Engineer: What surface does the binder cover on this target, an EthD family reductase from Bacillaceae?

Analyst: A helical stretch, the loop after it and part of a strand, offering both greasy and polar side chains. The structures and outcomes we discuss are all computed, not measured.

Engineer: The target sequence is: MNMATITFCYKTDVPFNEEYYRDKHLAWCNEVLKPLGMQRYEVKKFYQALDGSKPPYQVTTTLYFESSEALQAVLASEASQEGLKDVVNFYEGFPDMFVGEVVYQ

The starting minibinder is: GEEEESEEERRREKRRKIRRLLRMIESLFRELVRAIASGDPDSQNVIVQIKFYFVYMEELIERLLELLQ

This is the structural model for those sequences.
Amino acid sequence: MNMATITFCYKTDVPFNEEYYRDKHLAWCNEVLKPLGMQRYEVKKFYQALDGSKPPYQVTTTLYFESSEALQAVLASEASQEGLKDVVNFYEGFPDMFVGEVVYQ
Amino acid sequence: GEEEESEEERRREKRRKIRRLLRMIESLFRELVRAIASGDPDSQNVIVQIKFYFVYMEELIERLLELLQ
């Protein structure tokens, strides 16, 4: 059984409040989503593309769930809606979101 | 005076916030229309995505209404 994932991607040219994200949003995410089956999360910051240009995303966050069923339950839950509403507090856009799974390690 | 300049600055800041929220709402609405038009209606992920667009839209509108009061 492969871990299921959802990745939130925040575009480079859109204002992003990292302090709020780190101290408020991620703290909430960790506290609320782990009891609901989130195993871990990973946040990446991108400073530049290999050619020195701006990357398409400045930040990505991947949430790892024990199963596709666990992920789908969270996505259907009120918890995920509250998490999405909080995006207004740190990002002046709507994140790109990709559902996936871990197939190779 | 100084008090009048400060009040004008506050009003300008409020107008900037309103315009920003309106631009976000407009952009989100265009993305929603595109997602519905191009998505597989039988896909559970498309349904979740559409719900997320509406939830975020609702929050943006609520914040706009707070500024207008």

Analyst: The binder's second helix makes most of the contact, and its first helix reaches the target's loop. Each step is compared with the baseline, the best design so far.

Engineer: Take glycine in place of Met24, phenylalanine in place of Tyr53, and glutamine in place of both Glu59 and Arg63. Is the binder likely to be stickier?

Analyst: No, likely less sticky, so the baseline stays. In the starting design, Met24 rests on the target's Glu92, Tyr53 on its Phe94, and Glu59 and Arg63 on its Val88. They also reach its Lys85 and Asn89, respectively. The variant has no reliable placement on the target, and no single change can be blamed.

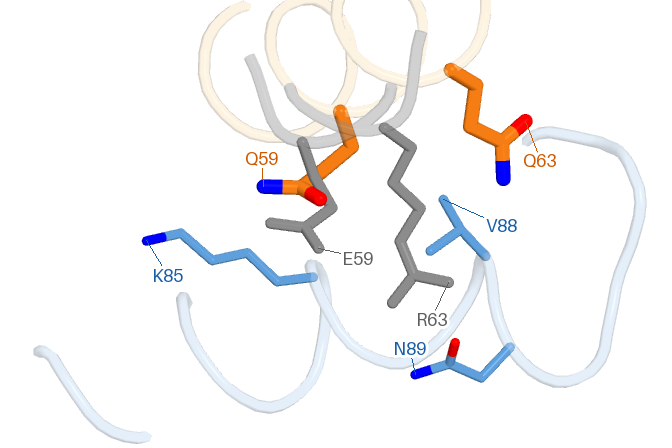
Glutamine in place of binder Glu59 and Arg63 near target Lys85, Val88 and Asn89, with old side chains gray, new ones orange and target residues blue. Here and below, any dashes link polar atoms that lie close in one sampled model; the description keeps to bonds found in a majority of the models.

Engineer: Is arginine in place of Tyr53 likely to hurt the interaction?

Analyst: No, it should help, and it joins the baseline. Both side chains lie against the target's Phe94, while binder Val55 loses touch with target Leu84. Arginine's flat, charged tip can pair favorably with an aromatic ring, which may explain the gain.

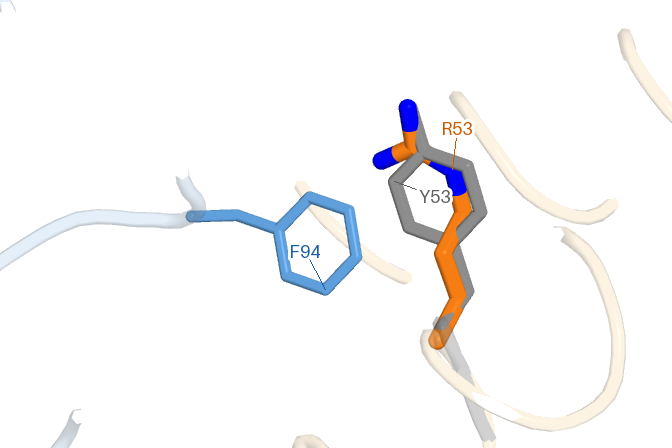
Arginine in place of binder Tyr53, beside target Phe94.

Engineer: Does alanine in place of Phe52 make the binder stickier?

Analyst: No, it is predicted to be less sticky, and is dropped. The ring on the second helix spans the target's Leu75, Ser80, Leu84 and Met97, whereas alanine only grazes Leu84, Phe94 and Met97. Binder Gln49 gains a hydrogen bond to Met97's backbone, but other contacts fall away. A methyl group probably leaves this greasy patch underfilled.

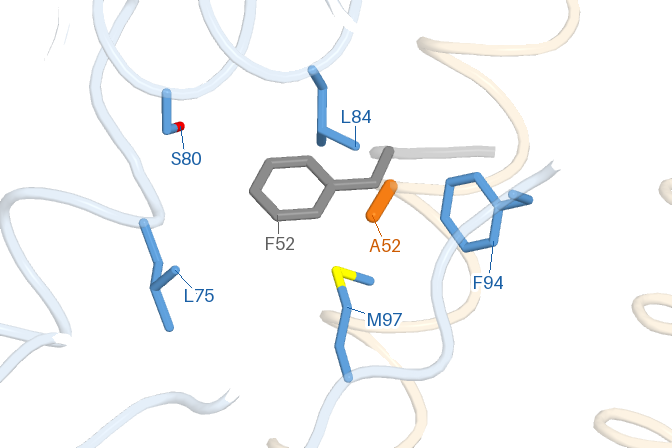
Alanine in place of binder Phe52, with target Leu75, Ser80, Leu84, Phe94 and Met97.

Engineer: True or false: asparagine in place of Glu59 strengthens binding.

Analyst: False; predicted binding gets much weaker, so Glu59 stays. Glutamate lies against the target's Lys85 and Val88. Asparagine still meets Val88 and even hydrogen-bonds to Lys85's backbone, so the contacts hardly explain the drop. Losing reach and negative charge near a lysine may be the cost.

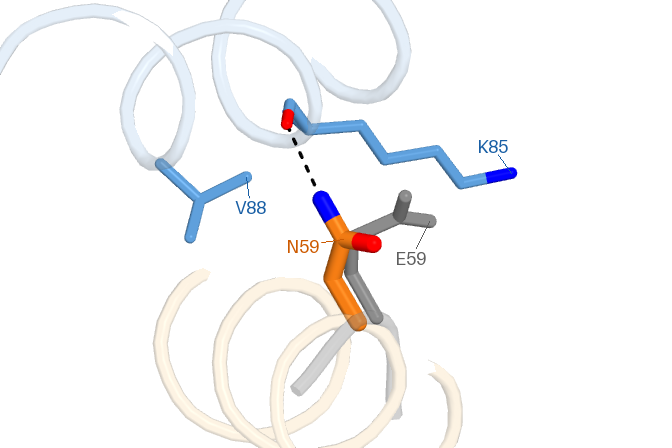
Asparagine in place of binder Glu59, near target Lys85 and Val88.

Engineer: With glycine in place of Asp42, aspartate in place of Ser43, asparagine in place of Gln49 and isoleucine in place of Leu60, does it bind more tightly than the baseline?

Analyst: Yes, more tightly in the predictions, and all four carry forward. Binder loop positions 42 and 43 make no lasting target contact before or after. Asn49 brushes the target's Phe94 and Met97, where glutamine had no steady contact, and Ile60 covers its Val88 as leucine did. Binder Phe52 now reaches Phe94 too. The fit may be snugger, but the credit belongs to the group.

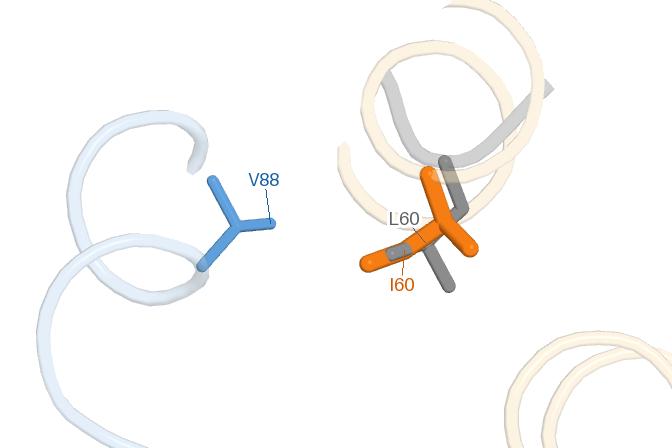
Isoleucine in place of binder Leu60, beside target Val88.

Engineer: Were the binder to carry isoleucine in place of Val55, how would it fare?

Analyst: Likely on par with the baseline, which keeps valine. Both touch Gln81 and Lys85 on the target's helix, and the larger isoleucine also reaches Leu84. That extra greasy contact brings no evident gain.

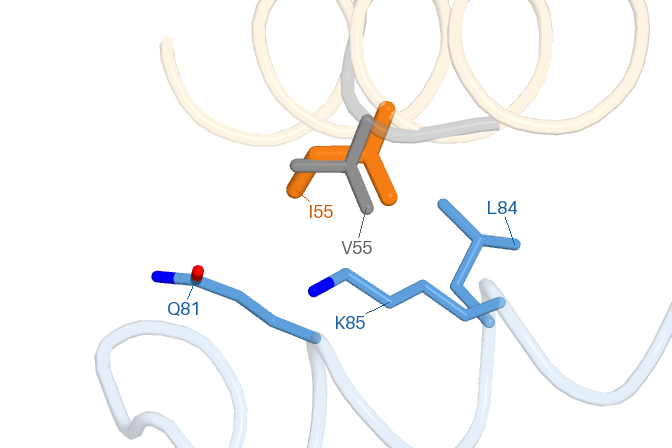
Isoleucine in place of binder Val55, with target Gln81, Leu84 and Lys85.

Engineer: Is valine in place of Gln44 likely to make it stickier?

Analyst: No, likely unchanged, so it is not kept. On the second helix, Gln44 leans on the target's Gln72, which the shorter valine only skims. Binder Tyr56 also loses contact with target Leu84. Close contact from position 44 seems dispensable.

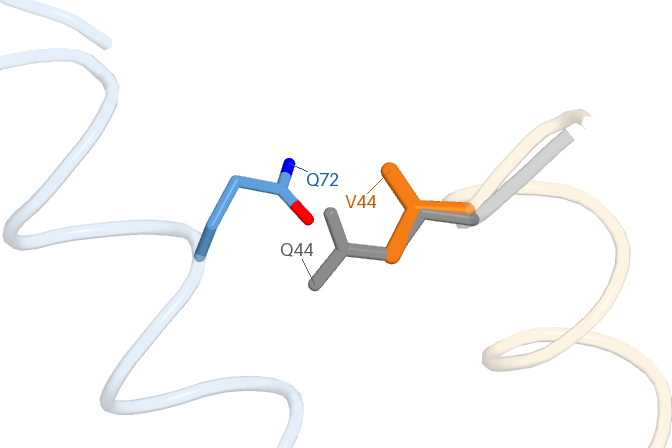
Valine in place of binder Gln44, near target Gln72.

Engineer: Is glutamate in place of Asn45 likely to hurt the interaction?

Analyst: Yes, it likely hurts badly, and Asn45 stays. Asparagine hydrogen-bonds to the target's Gln72. Glutamate gives that up and lies against Val99 on the target's strand. Holding a charge against a greasy side chain may be costly, since the charge loses some of its surrounding water.

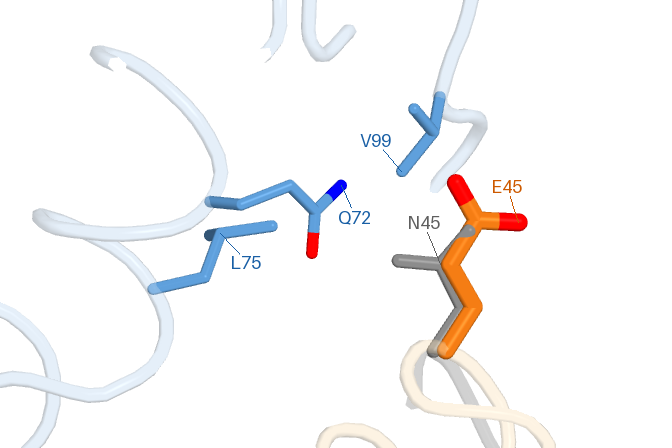
Glutamate in place of binder Asn45, with target Gln72, Leu75 and Val99.

Engineer: Does tyrosine in place of Arg63 make it stickier?

Analyst: No, it is modelled as about equally sticky, so arginine remains. Each rests on the target's Val88 and hydrogen-bonds to its Asn89, though in the variant binder Arg20 no longer nestles against target Glu92. A large side chain with a polar tip seems sufficient at 63, charged or not.

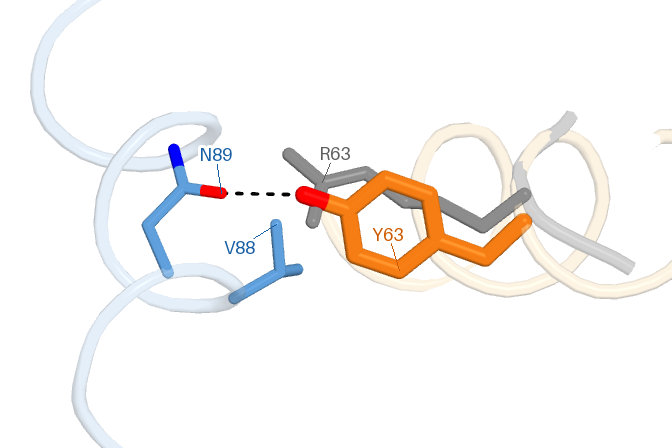
Tyrosine in place of binder Arg63, beside target Val88 and Asn89.

Engineer: True or false: phenylalanine in place of Gln44 strengthens binding.

Analyst: False; predicted binding is essentially unchanged, as is the baseline. The ring keeps glutamine's contact with the target's Gln72 and adds Leu75 and Ala76, while binder Asn45 loses its hydrogen bond to Gln72. Those effects may cancel. It also suggests that losing this bond is not the whole reason glutamate fares badly at 45.

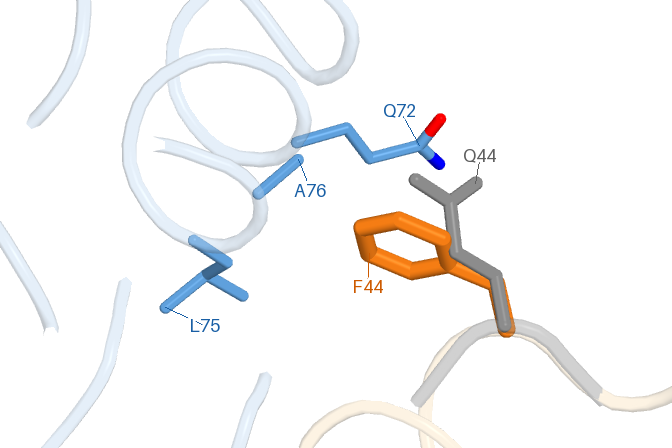
Phenylalanine in place of binder Gln44, with target Gln72, Leu75 and Ala76.

Engineer: With arginine in place of Glu31, isoleucine in place of Phe52, aspartate in place of Glu59 and alanine in place of Arg63, does it bind more tightly?

Analyst: No, far less tightly by prediction, and none is kept. Glu31 has no regular target partner, but Phe52 fills the greasy patch, and Glu59 and Arg63 cover the target's Val88. The variant finds no dependable binding position. Shrinking those three side chains together is a plausible cause, though their shares cannot be separated.

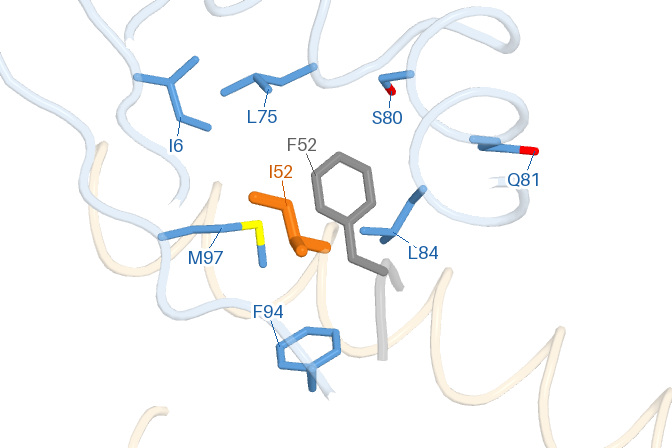
Isoleucine in place of binder Phe52, with target residues including Leu75, Leu84, Phe94 and Met97.

Engineer: How would the binder fare with lysine in place of Asn49?

Analyst: Likely far worse than the baseline, so Asn49 stays. Asparagine lightly touches the target's Phe94 and Met97, while lysine holds no steady contact. Binder Val55 regains target Leu84, but Asn45, Val48 and Ile60 lose their contacts with target Gln72, Leu75 and Val88, respectively. A long, charged side chain here may unsettle the whole second helix.

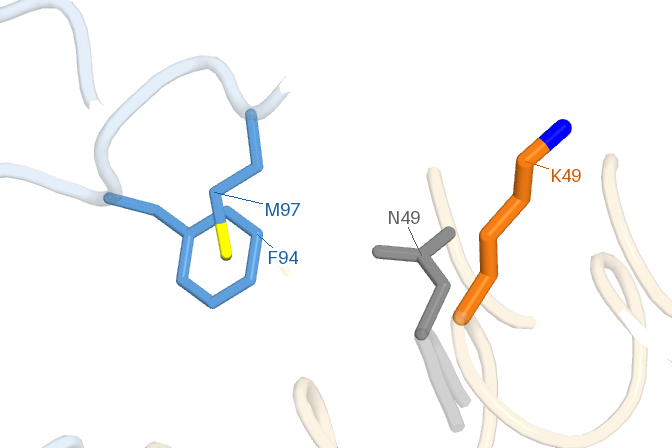
Lysine in place of binder Asn49, near target Phe94 and Met97.

Engineer: Is lysine in place of Arg20 likely to make it stickier?

Analyst: Yes, likely stickier, and it enters the baseline. From the first helix, arginine both presses against the target's Glu92 and forms a salt bridge with it; lysine keeps just the bridge. Binder Arg63 gains a hydrogen bond to the backbone of target Val88, while binder Leu28 leaves target Phe94. A small shift in seating may be responsible, though the contacts do not settle it.

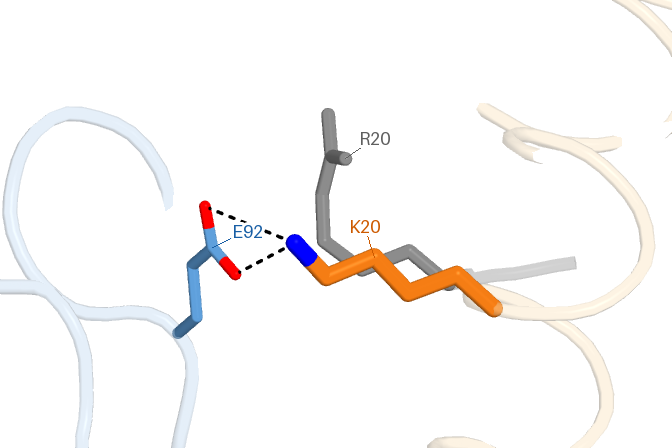
Lysine in place of binder Arg20, beside target Glu92.

Engineer: On this baseline, is alanine in place of Phe52 likely to hurt?

Analyst: Yes, it likely hurts a great deal, and the ring stays. Alanine keeps the target's Leu84 and Phe94 but gives up Leu75, Ser80 and Met97. Binder Tyr56 also loses Leu84, and Arg63 loses its new backbone bond. As before, the patch seems to need bulk.

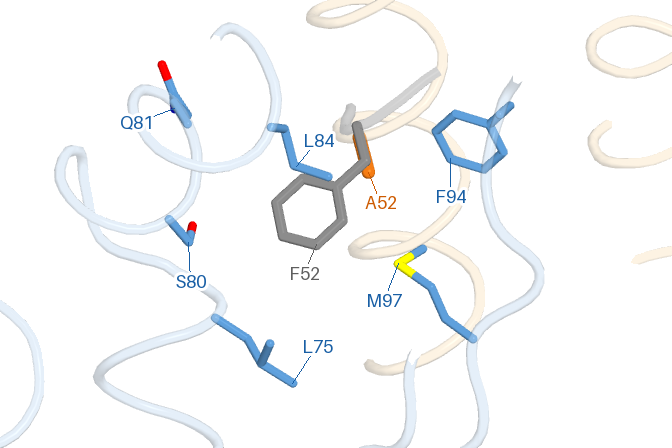
Alanine in place of binder Phe52, with target Leu75, Ser80, Gln81, Leu84, Phe94 and Met97.

Engineer: Does glutamate in place of Arg15 make it stickier?

Analyst: No, it is expected to be about equally sticky, and is not adopted. Neither residue makes steady target contact from this spot on the first helix, which probably explains why reversing the charge matters so little.

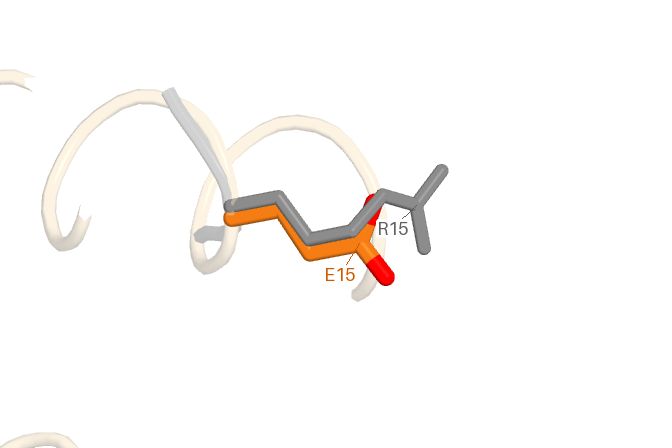
Glutamate in place of binder Arg15, with no target residue close enough to draw.

Engineer: True or false: binding strengthens with tyrosine in place of Met24, serine in place of both Asn49 and Glu59, and aspartate in place of Tyr56.

Analyst: False; predicted binding gets far weaker, and the baseline stands. No trustworthy complex emerges, so the new contacts are unknown. Baseline Tyr56 lies among the target's Leu84, Val87, Val88 and Phe94, and hydrogen-bonds to the backbone of its Tyr91 and Gly93. A short acid seems ill suited there, but the other changes, which alter contacts with target Glu92, Met97 and Val88, could contribute.

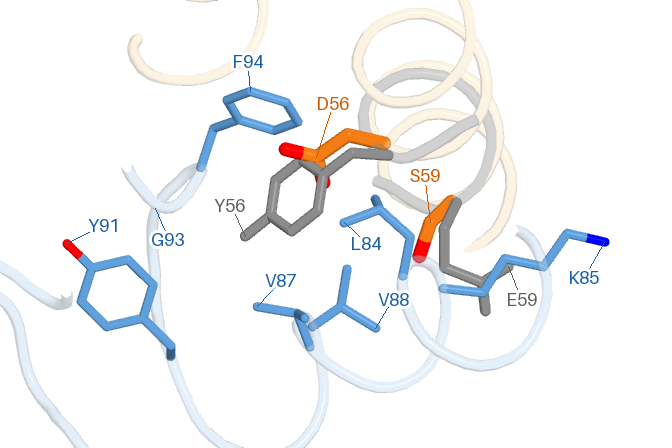
Aspartate in place of binder Tyr56 and serine in place of Glu59, laid onto the earlier design's pose near target Leu84, Lys85, Val88 and Phe94.

Engineer: With aspartate in place of both Glu4 and Asn45, alanine in place of Phe52 and tryptophan in place of Tyr56, does it bind more tightly?

Analyst: No, it is predicted to bind far less tightly, and is discarded. Position 4 makes no steady contact either way. Asp45 only grazes the target's Gln72, and Ala52 keeps just Leu84. Trp56 reaches target Pro95 and Met97 and hydrogen-bonds to Leu84's backbone, but abandons tyrosine's bonds to the loop. Alanine at 52 is damaging alone, so tryptophan's own effect remains unclear.

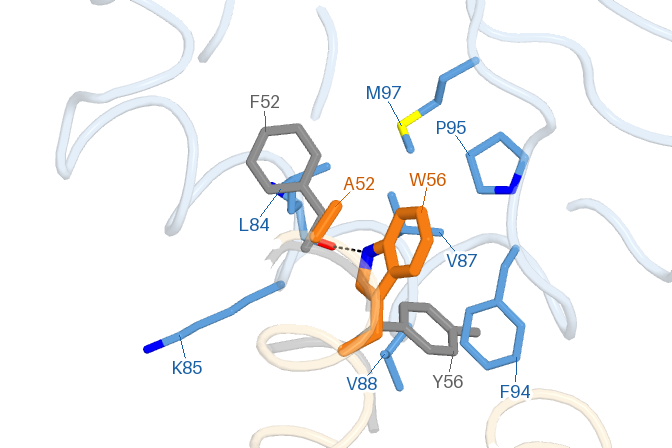
Tryptophan in place of binder Tyr56 and alanine in place of Phe52, with target residues including Leu84, Val88, Phe94, Pro95 and Met97.

Engineer: Which design is best overall?

Analyst: The one carrying Lys20, Gly42, Asp43, Asn49, Arg53 and Ile60. It is predicted to bind far better than the start, with a confidently modelled interface. Its sequence is: GEEEESEEERRREKRRKIRKLLRMIESLFRELVRAIASGDPGDQNVIVNIKFRFVYMEEIIERLLELLQ

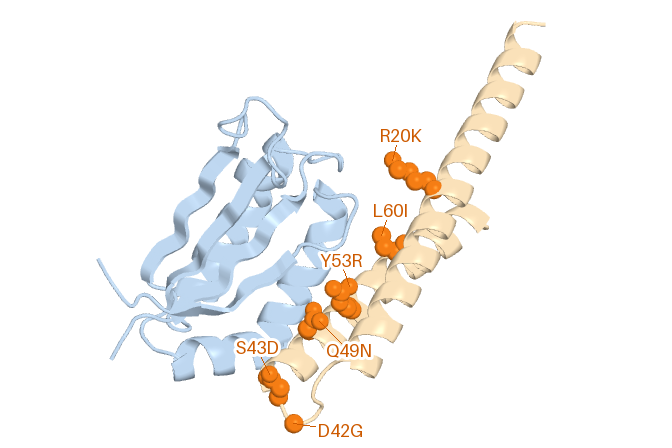
The final complex, with the target pale blue, the binder pale orange and side chains that differ from the start as orange spheres.

Engineer: What does this target want from a binder?

Analyst: The predictions favor a helix with a large greasy side chain at 52, like phenylalanine, covering the target's Leu75, Leu84, Phe94 and Met97. Tyr56 beside it combines greasy contact with hydrogen bonds to the target's loop, though it is never changed alone. Around that core they favor binder Arg53 against target Phe94, Lys20 paired with Glu92, Glu59 and Ile60 over Val88, and a large, polar-tipped residue at 63 reaching Asn89. Neutral asparagine suits 45 and 49.

They argue against alanine at 52, asparagine at 59, glutamate at 45 and lysine at 49. Positions 15, 44 and 55 tolerate the changes tried, and extra greasy contact at 44 or 55 brings no predicted gain.